Side-chain edits in a minibinder against a BolA family regulator

This site on a BolA family transcriptional regulator posed a mixed chemical problem. Its helices carried both charges alongside nonpolar patches, and a neighboring strand offered backbone groups, so a binder had to cover hydrophobic surface while finding partners for polar atoms.

The target sequence: MEYATRMRRKLTDALAPERLDIQDDSGRHAGHGGAHPEGETHFHVTIVSAAFAGKSRVERQRLVYDLLAQEMAERVHALGLTTLAPEEAR

The starting design, a 90-residue helical minibinder: SQREELAAVRRRFGGRVSAFDPAGQAAAEIAMRAYVKIFFQIVAQILRDAYREGKAPDHPLIRREFQEEYDYMIEKIEEAIEELERRARQ

In silico complex, binder last:
């Protein structure tokens, strides 16, 4: 929960998303490399933001990962992303 | 592997990192760990896209994408270390 809260704040502040869903998938990866007893190691994040308009998938991923580099260094082992411009989410 | 690549990055930047005080060394380590993880996240997505398109993982275009993401990783770590060096001179 601590990391999910940190990521929600950072993504909200930077991207002003129309939609932000942060799913903790750590339970599905128990016993795999990168697991942690307290969870919060594997996430999937869905973001709908105008900030993604005109950007390729890789450009969008770089933008998000750069924002969350601290969390990636600390606890988050795997971060899956769905990054959509608002017109792609309709 | 991520462990092997982190070791390689540590060797590449080790001389410059060793010159920092403990706080600077910790910050440099955070950047290296984050961007190695980020590299593997993006590469995993590139491989998933290749599979969906029927391309082999050793396809020349896929190898070029991997190289571009590796270069990006090095660039981001370099930027972080340059910023730490700049702060240490103030």
């Amino acid at each position: 929960m601590e990391y999910a809260t940190r990521m929600r704040r950072k993504l909200t502040d930077a991207l002003a998303p129309e939609r932000l869903d942060i799913q903790d998938d750590s339970g599905r990866h128990a016993g795999h490399g990168g697991a942690h007893p307290e969870g919060e190691t594997h996430f999937h994040v869905t973001i709908v933001s105008a900030a993604f308009a005109g950007k390729s998938r890789v450009e969008r991923q770089r933008l998000v990962y750069d924002l969350l580099a601290q969390e990636m260094a600390e606890r988050v082992h795997a971060l899956g992303l769905t990054t959509l411009a608002p017109e792609e989410a309709r | 592997s991520q462990r092997e690549e982190l070791a390689a990055v540590r060797r590449r930047f080790g001389g410059r990192v060793s010159a920092f005080d403990p706080a600077g060394q910790a910050a440099a380590e955070i950047a290296m760990r984050a961007y190695v993880k980020i590299f593997f996240q993006i590469v995993a997505q590139i491989l998933r896209d290749a599979y969906r398109e029927g391309k082999a993982p050793d396809h020349p275009l896929i190898r070029r994408e991997f190289q571009e993401e590796y270069d990006y990783m090095i660039e981001k770590i370099e930027e972080a270390i340059e910023e730490l060096e700049r702060r240490a001179r103030q």

All structures and binding changes here came from computational prediction, and none was measured. Each candidate was built on, and compared with, the best design so far, called the reference.

The first candidate carried Q45R in binder helix 2, where glutamine had packed against target R57 and Q61. The mutant was predicted to bind less avidly than the reference. Arginine kept that packing and hydrogen-bonded to the target L81 backbone, but its positive charge lay near target R57, and repulsion probably outweighed the new bond.

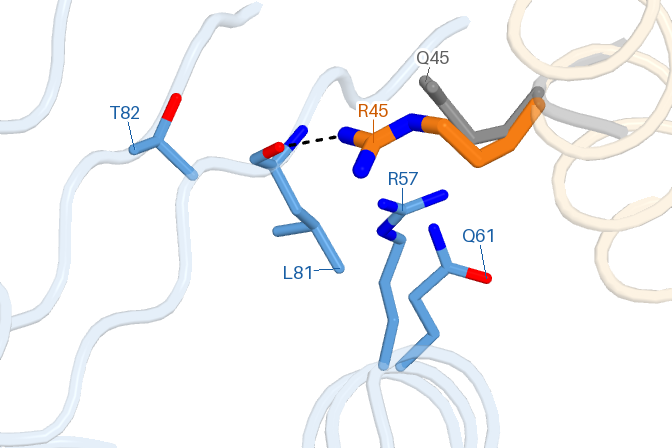
Q45R near target R57, Q61, L81 and T82, with the old side chain gray, the new one orange and target residues blue. These views use one predicted model apiece and draw its polar contacts as dashes; the description keeps to bonds found in a majority of the models.

E69Y, in binder helix 3, replaced a glutamate salt-bridged to target R62. The variant's predicted engagement faded sharply. No reliable pose emerged, so poor accommodation of the large ring could only be a guess.

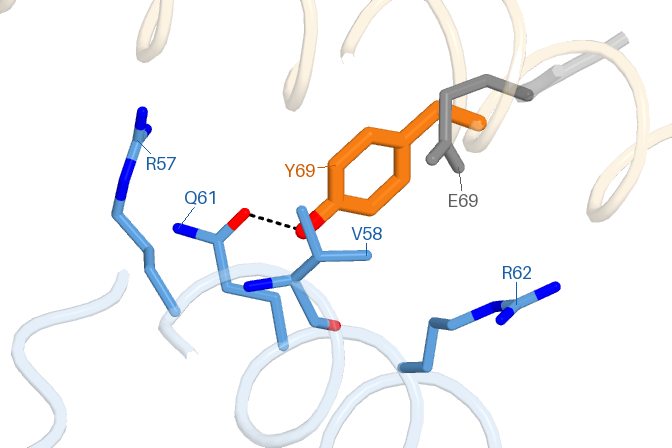
E69Y with target R57, V58, Q61 and R62.

Q45I put a branched, nonpolar residue in place of the glutamine lying against target R57 and Q61. In short, binding was likely worse. Isoleucine touched the same pair, while binder Q41 lost its packing with target A78. A side chain unable to hydrogen-bond may have suited these polar neighbors poorly.

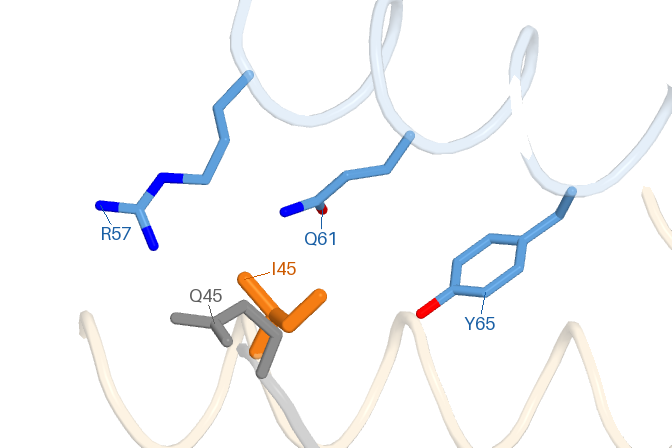
Q45I with target R57, Q61 and Y65.

Y35N changed a helix 2 tyrosine that hydrogen-bonded to target D66 and rested on target A69. The edit probably left the binder holding less tightly. Asparagine made no lasting target contact, presumably because it was too short.

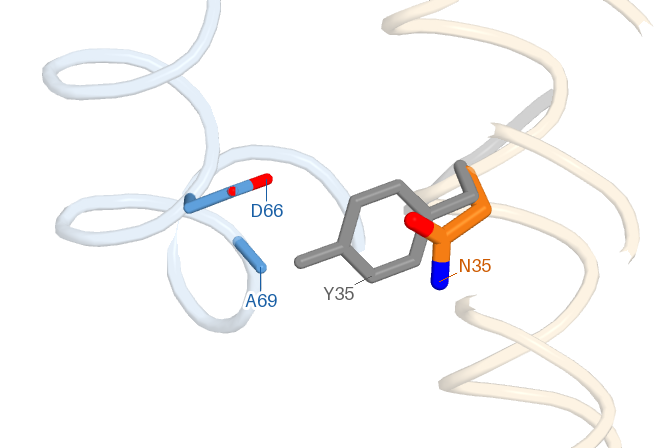
Y35N with target D66 and A69.

K76R exchanged the helix 3 lysine that formed a salt bridge with target D66. The mutant was expected to bind less avidly than the reference. Arginine formed the same bridge, so the contacts did not explain the difference.

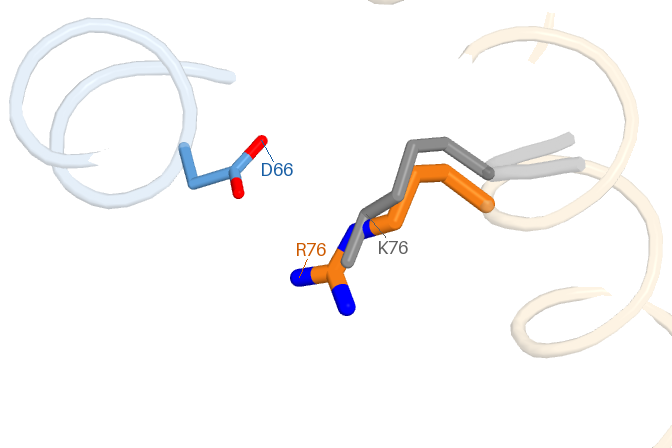
K76R with target D66.

Q45N shortened the amide side chain beside target R57 and Q61 by one methylene. Predicted engagement intensified greatly, and this candidate became the reference. Asparagine still packed against target Q61 and now hydrogen-bonded to both it and target Y65. Binder E53 gained a salt bridge with target R57 and binder Q41 settled against target L79, although binder K37 lost its bond to the target V76 backbone. The shorter side chain apparently placed its amide where both polar partners could use it.

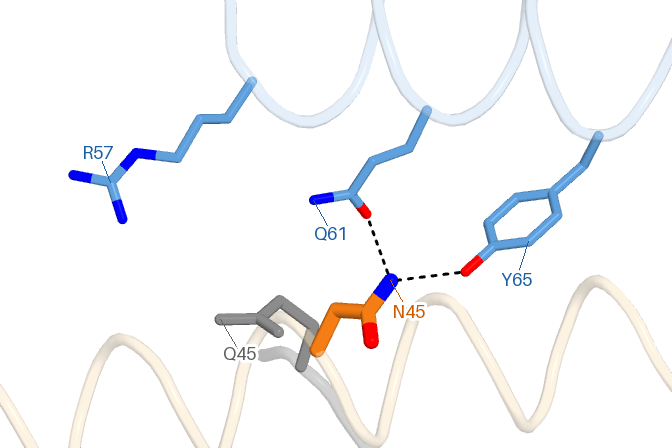
Q45N with target R57, Q61 and Y65.

With N45 in place, Q41Y altered a helix 2 glutamine that touched target Y65, A78 and L79 and bonded to the L79 backbone. The prediction, in brief, was much worse binding. Tyrosine bonded to the target H77 backbone instead and traded packing on target L79 for M72. Binder N45 lost its bond to target Y65, and binder E53 its bridge to target R57, suggesting that this particular ring unsettled the neighboring polar network.

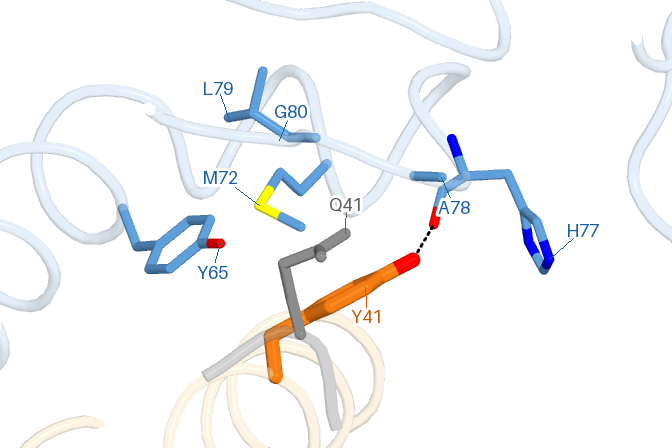
Q41Y with target Y65, M72, H77, A78 and L79.

E68V replaced a helix 3 glutamate that only grazed target R62. The edit probably left the binder attached far less tightly. Valine grazed the same residue, so the contacts gave no explanation, though valine's low helix propensity might have mattered.

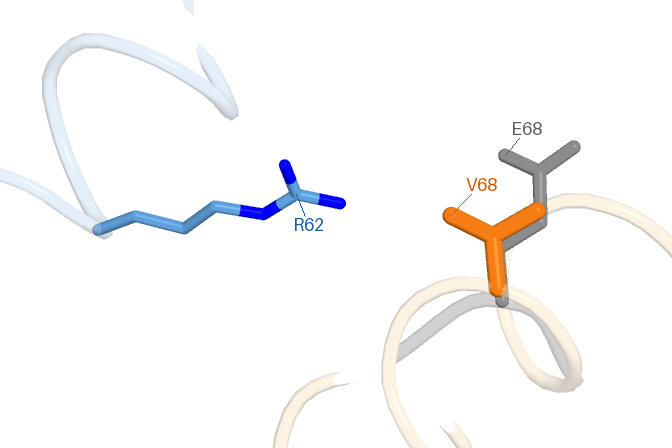
E68V with target R62.

K76N changed the lysine that, in this reference, only brushed target D66. The mutant was predicted to bind far less avidly. Asparagine also brushed D66, but binder A34 and Y35 came off target A69, and Y35 lost its bond to target D66. Since arginine had also fallen short, lysine's particular reach and shape may have mattered along with its charge.

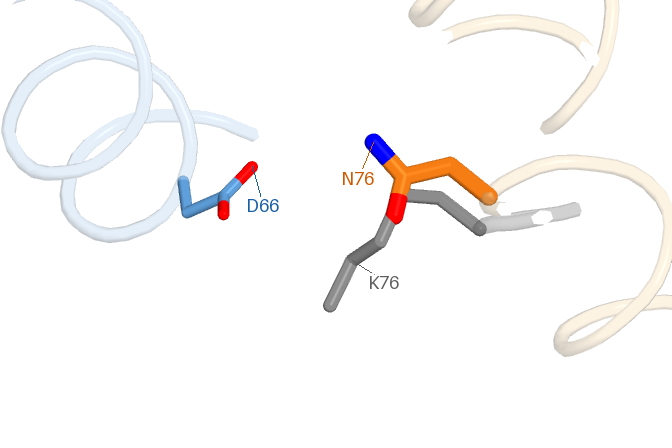
K76N with target D66.

R33K swapped a helix 2 arginine that hydrogen-bonded to the target A73 backbone. Engagement likely remained about steady, and the reference was kept. Lysine found no lasting partner, while binder K37 gained a bond to the target V76 backbone and packing with target H77, perhaps offsetting the loss.

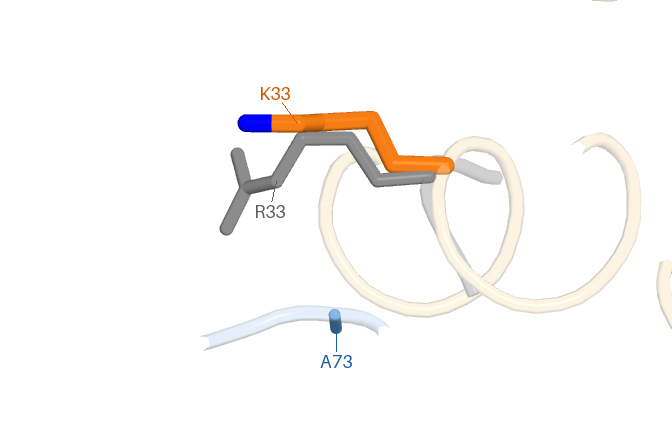
R33K with target A73.

E69G removed the binder side chain that paired with target R62. The short version was likely better binding, and the edit joined N45 in the reference. Glycine merely skimmed target V58. Binder K37 picked up target V76 and H77 and binder I42 met target Q61, while binder A34, Y35 and I46 each gave up a contact. The salt bridge was evidently dispensable, and the contrast with tyrosine suggested that free space here helped the helices settle.

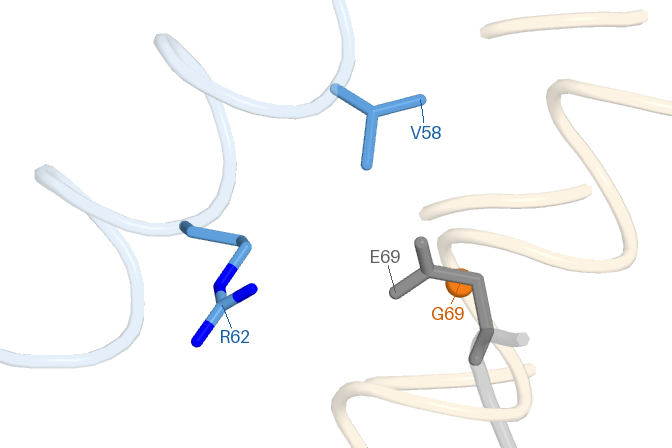
E69G with target V58 and R62.

Q41W put an indole where glutamine had touched target Y65, A78 and L79 and bonded to the L79 backbone. The binder probably held about as tightly, and the edit was not retained. Tryptophan lay along target A78, L79 and G80 and bonded to the target H77 backbone. These contacts plausibly repaid those lost, so bulk alone could not account for the tyrosine result.

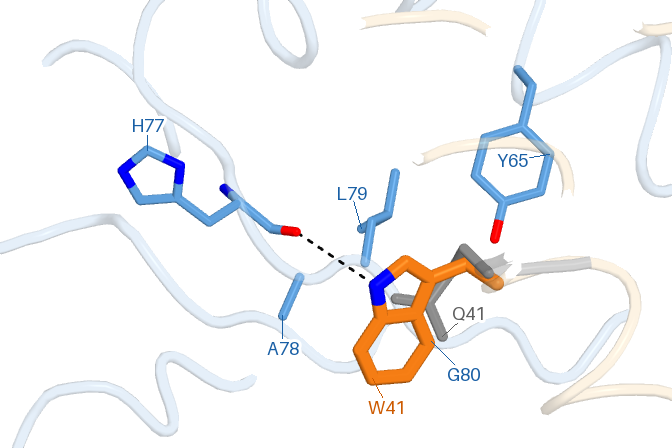
Q41W with target Y65, H77, A78, L79 and G80.

Q41S gave the same position, against target Y65 and the strand, a small hydroxyl side chain. The mutant was expected to bind more avidly, and it became the reference. Serine preserved the packing with target Y65 and the bond to the target L79 backbone, although binder Y35 and I38 left target A69 and binder I42 left target Q61. It may have held the strand with less flexibility to surrender than glutamine.

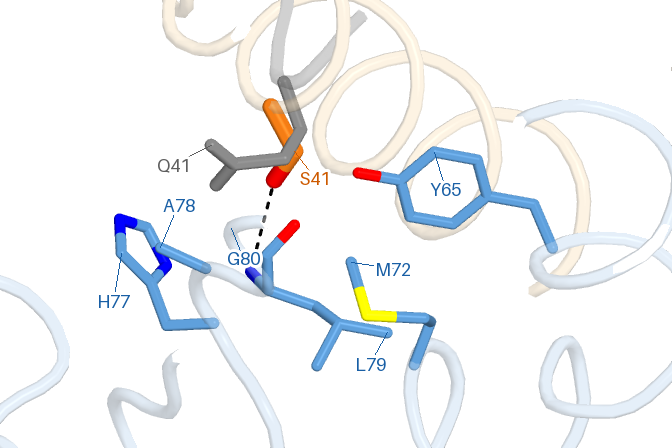
Q41S with target Y65, A78 and L79.

P60A replaced a helix 3 proline that had no persistent contact with the target. Modelled engagement faded greatly. Alanine made none either, yet binder S41 lost its bond to target L79 and binder N45 came away from target G80 and L81, while binder Y35 regained target D66 and A69. The proline may have shaped the binder so that helix 2 met the strand.

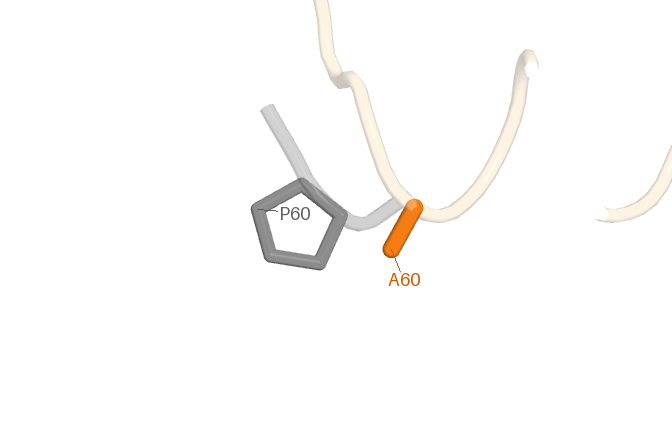
P60A, with no target residue close enough to be drawn.

A34Y enlarged a helix 2 alanine that sat against target A73. Put briefly, binding was likely worse. Tyrosine packed against target M72, which binder K37 and I38 no longer did, and binder S41 lost its bond to target L79. Despite some gains elsewhere, the ring seemed to have displaced its neighbors.

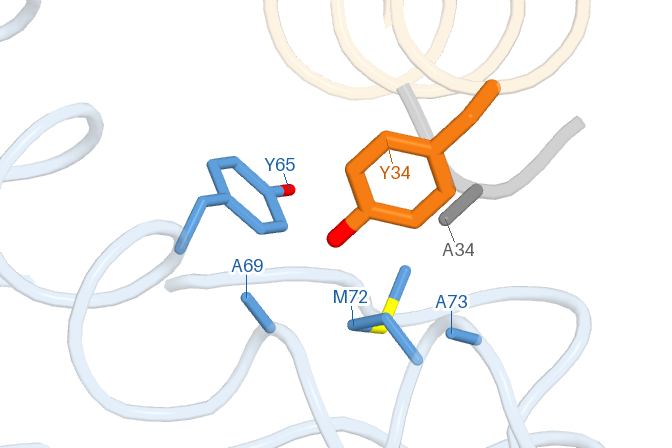
A34Y with target Y65, A69, M72 and A73.

Y72L changed a helix 3 tyrosine that lay across target R62, Y65 and D66 and bonded to both the side chain and backbone of D66. The edit probably left the binder holding far less tightly. Leucine reached only target R62. Binder I42 gained packing, but binder A34, I38 and S41 lost contacts, so the ring and its hydroxyl had plausibly anchored the wider interface.

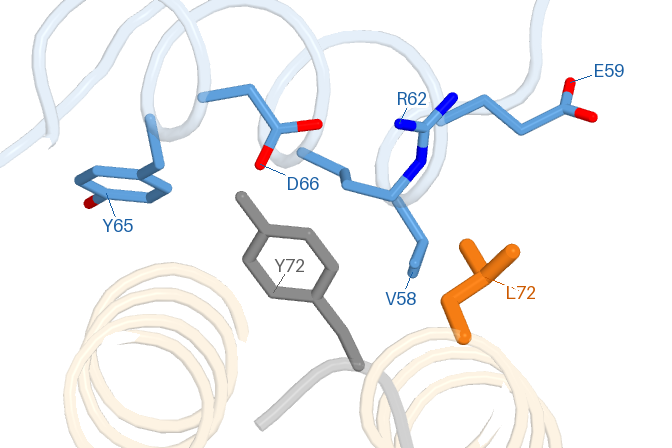
Y72L with target R62, Y65 and D66.

The best design overall carried Q41S, Q45N and E69G. Its interface was modelled with confidence, and it was predicted to bind far better than the start.

Its sequence: SQREELAAVRRRFGGRVSAFDPAGQAAAEIAMRAYVKIFFSIVANILRDAYREGKAPDHPLIRREFQEGYDYMIEKIEEAIEELERRARQ

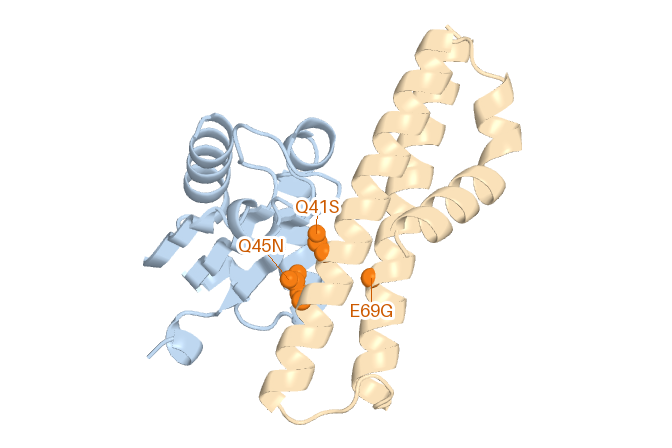
The final complex, with the target pale blue, the binder pale orange and the side chains that differ from the start as orange spheres.

Taken together, the predictions favored short polar residues on binder helix 2: serine at 41, bonding to the target L79 backbone, and asparagine at 45, bonding to target Q61, Y65 and the L81 backbone. Beside them, a small A34 fitted against target A73, binder K37 held backbone groups at target M72 and V76, and nonpolar I38 and I42 of the binder covered target Y65. On helix 3 the preference was for tyrosine at 72 and lysine at 76, both facing target D66, and glycine at 69. Binder P60 and E68 were worth keeping despite little direct contact. Acidic binder residues D49, E53 and E65 paired with target R57, and E75 with target R62, though no edit tested them.

The predictions disfavored arginine or isoleucine at binder position 45, tyrosine at 34, 41 or 69, asparagine at 35, and leucine at 72. They also argued for caution with conservative swaps, since arginine at 76 kept its salt bridge and still ranked below lysine.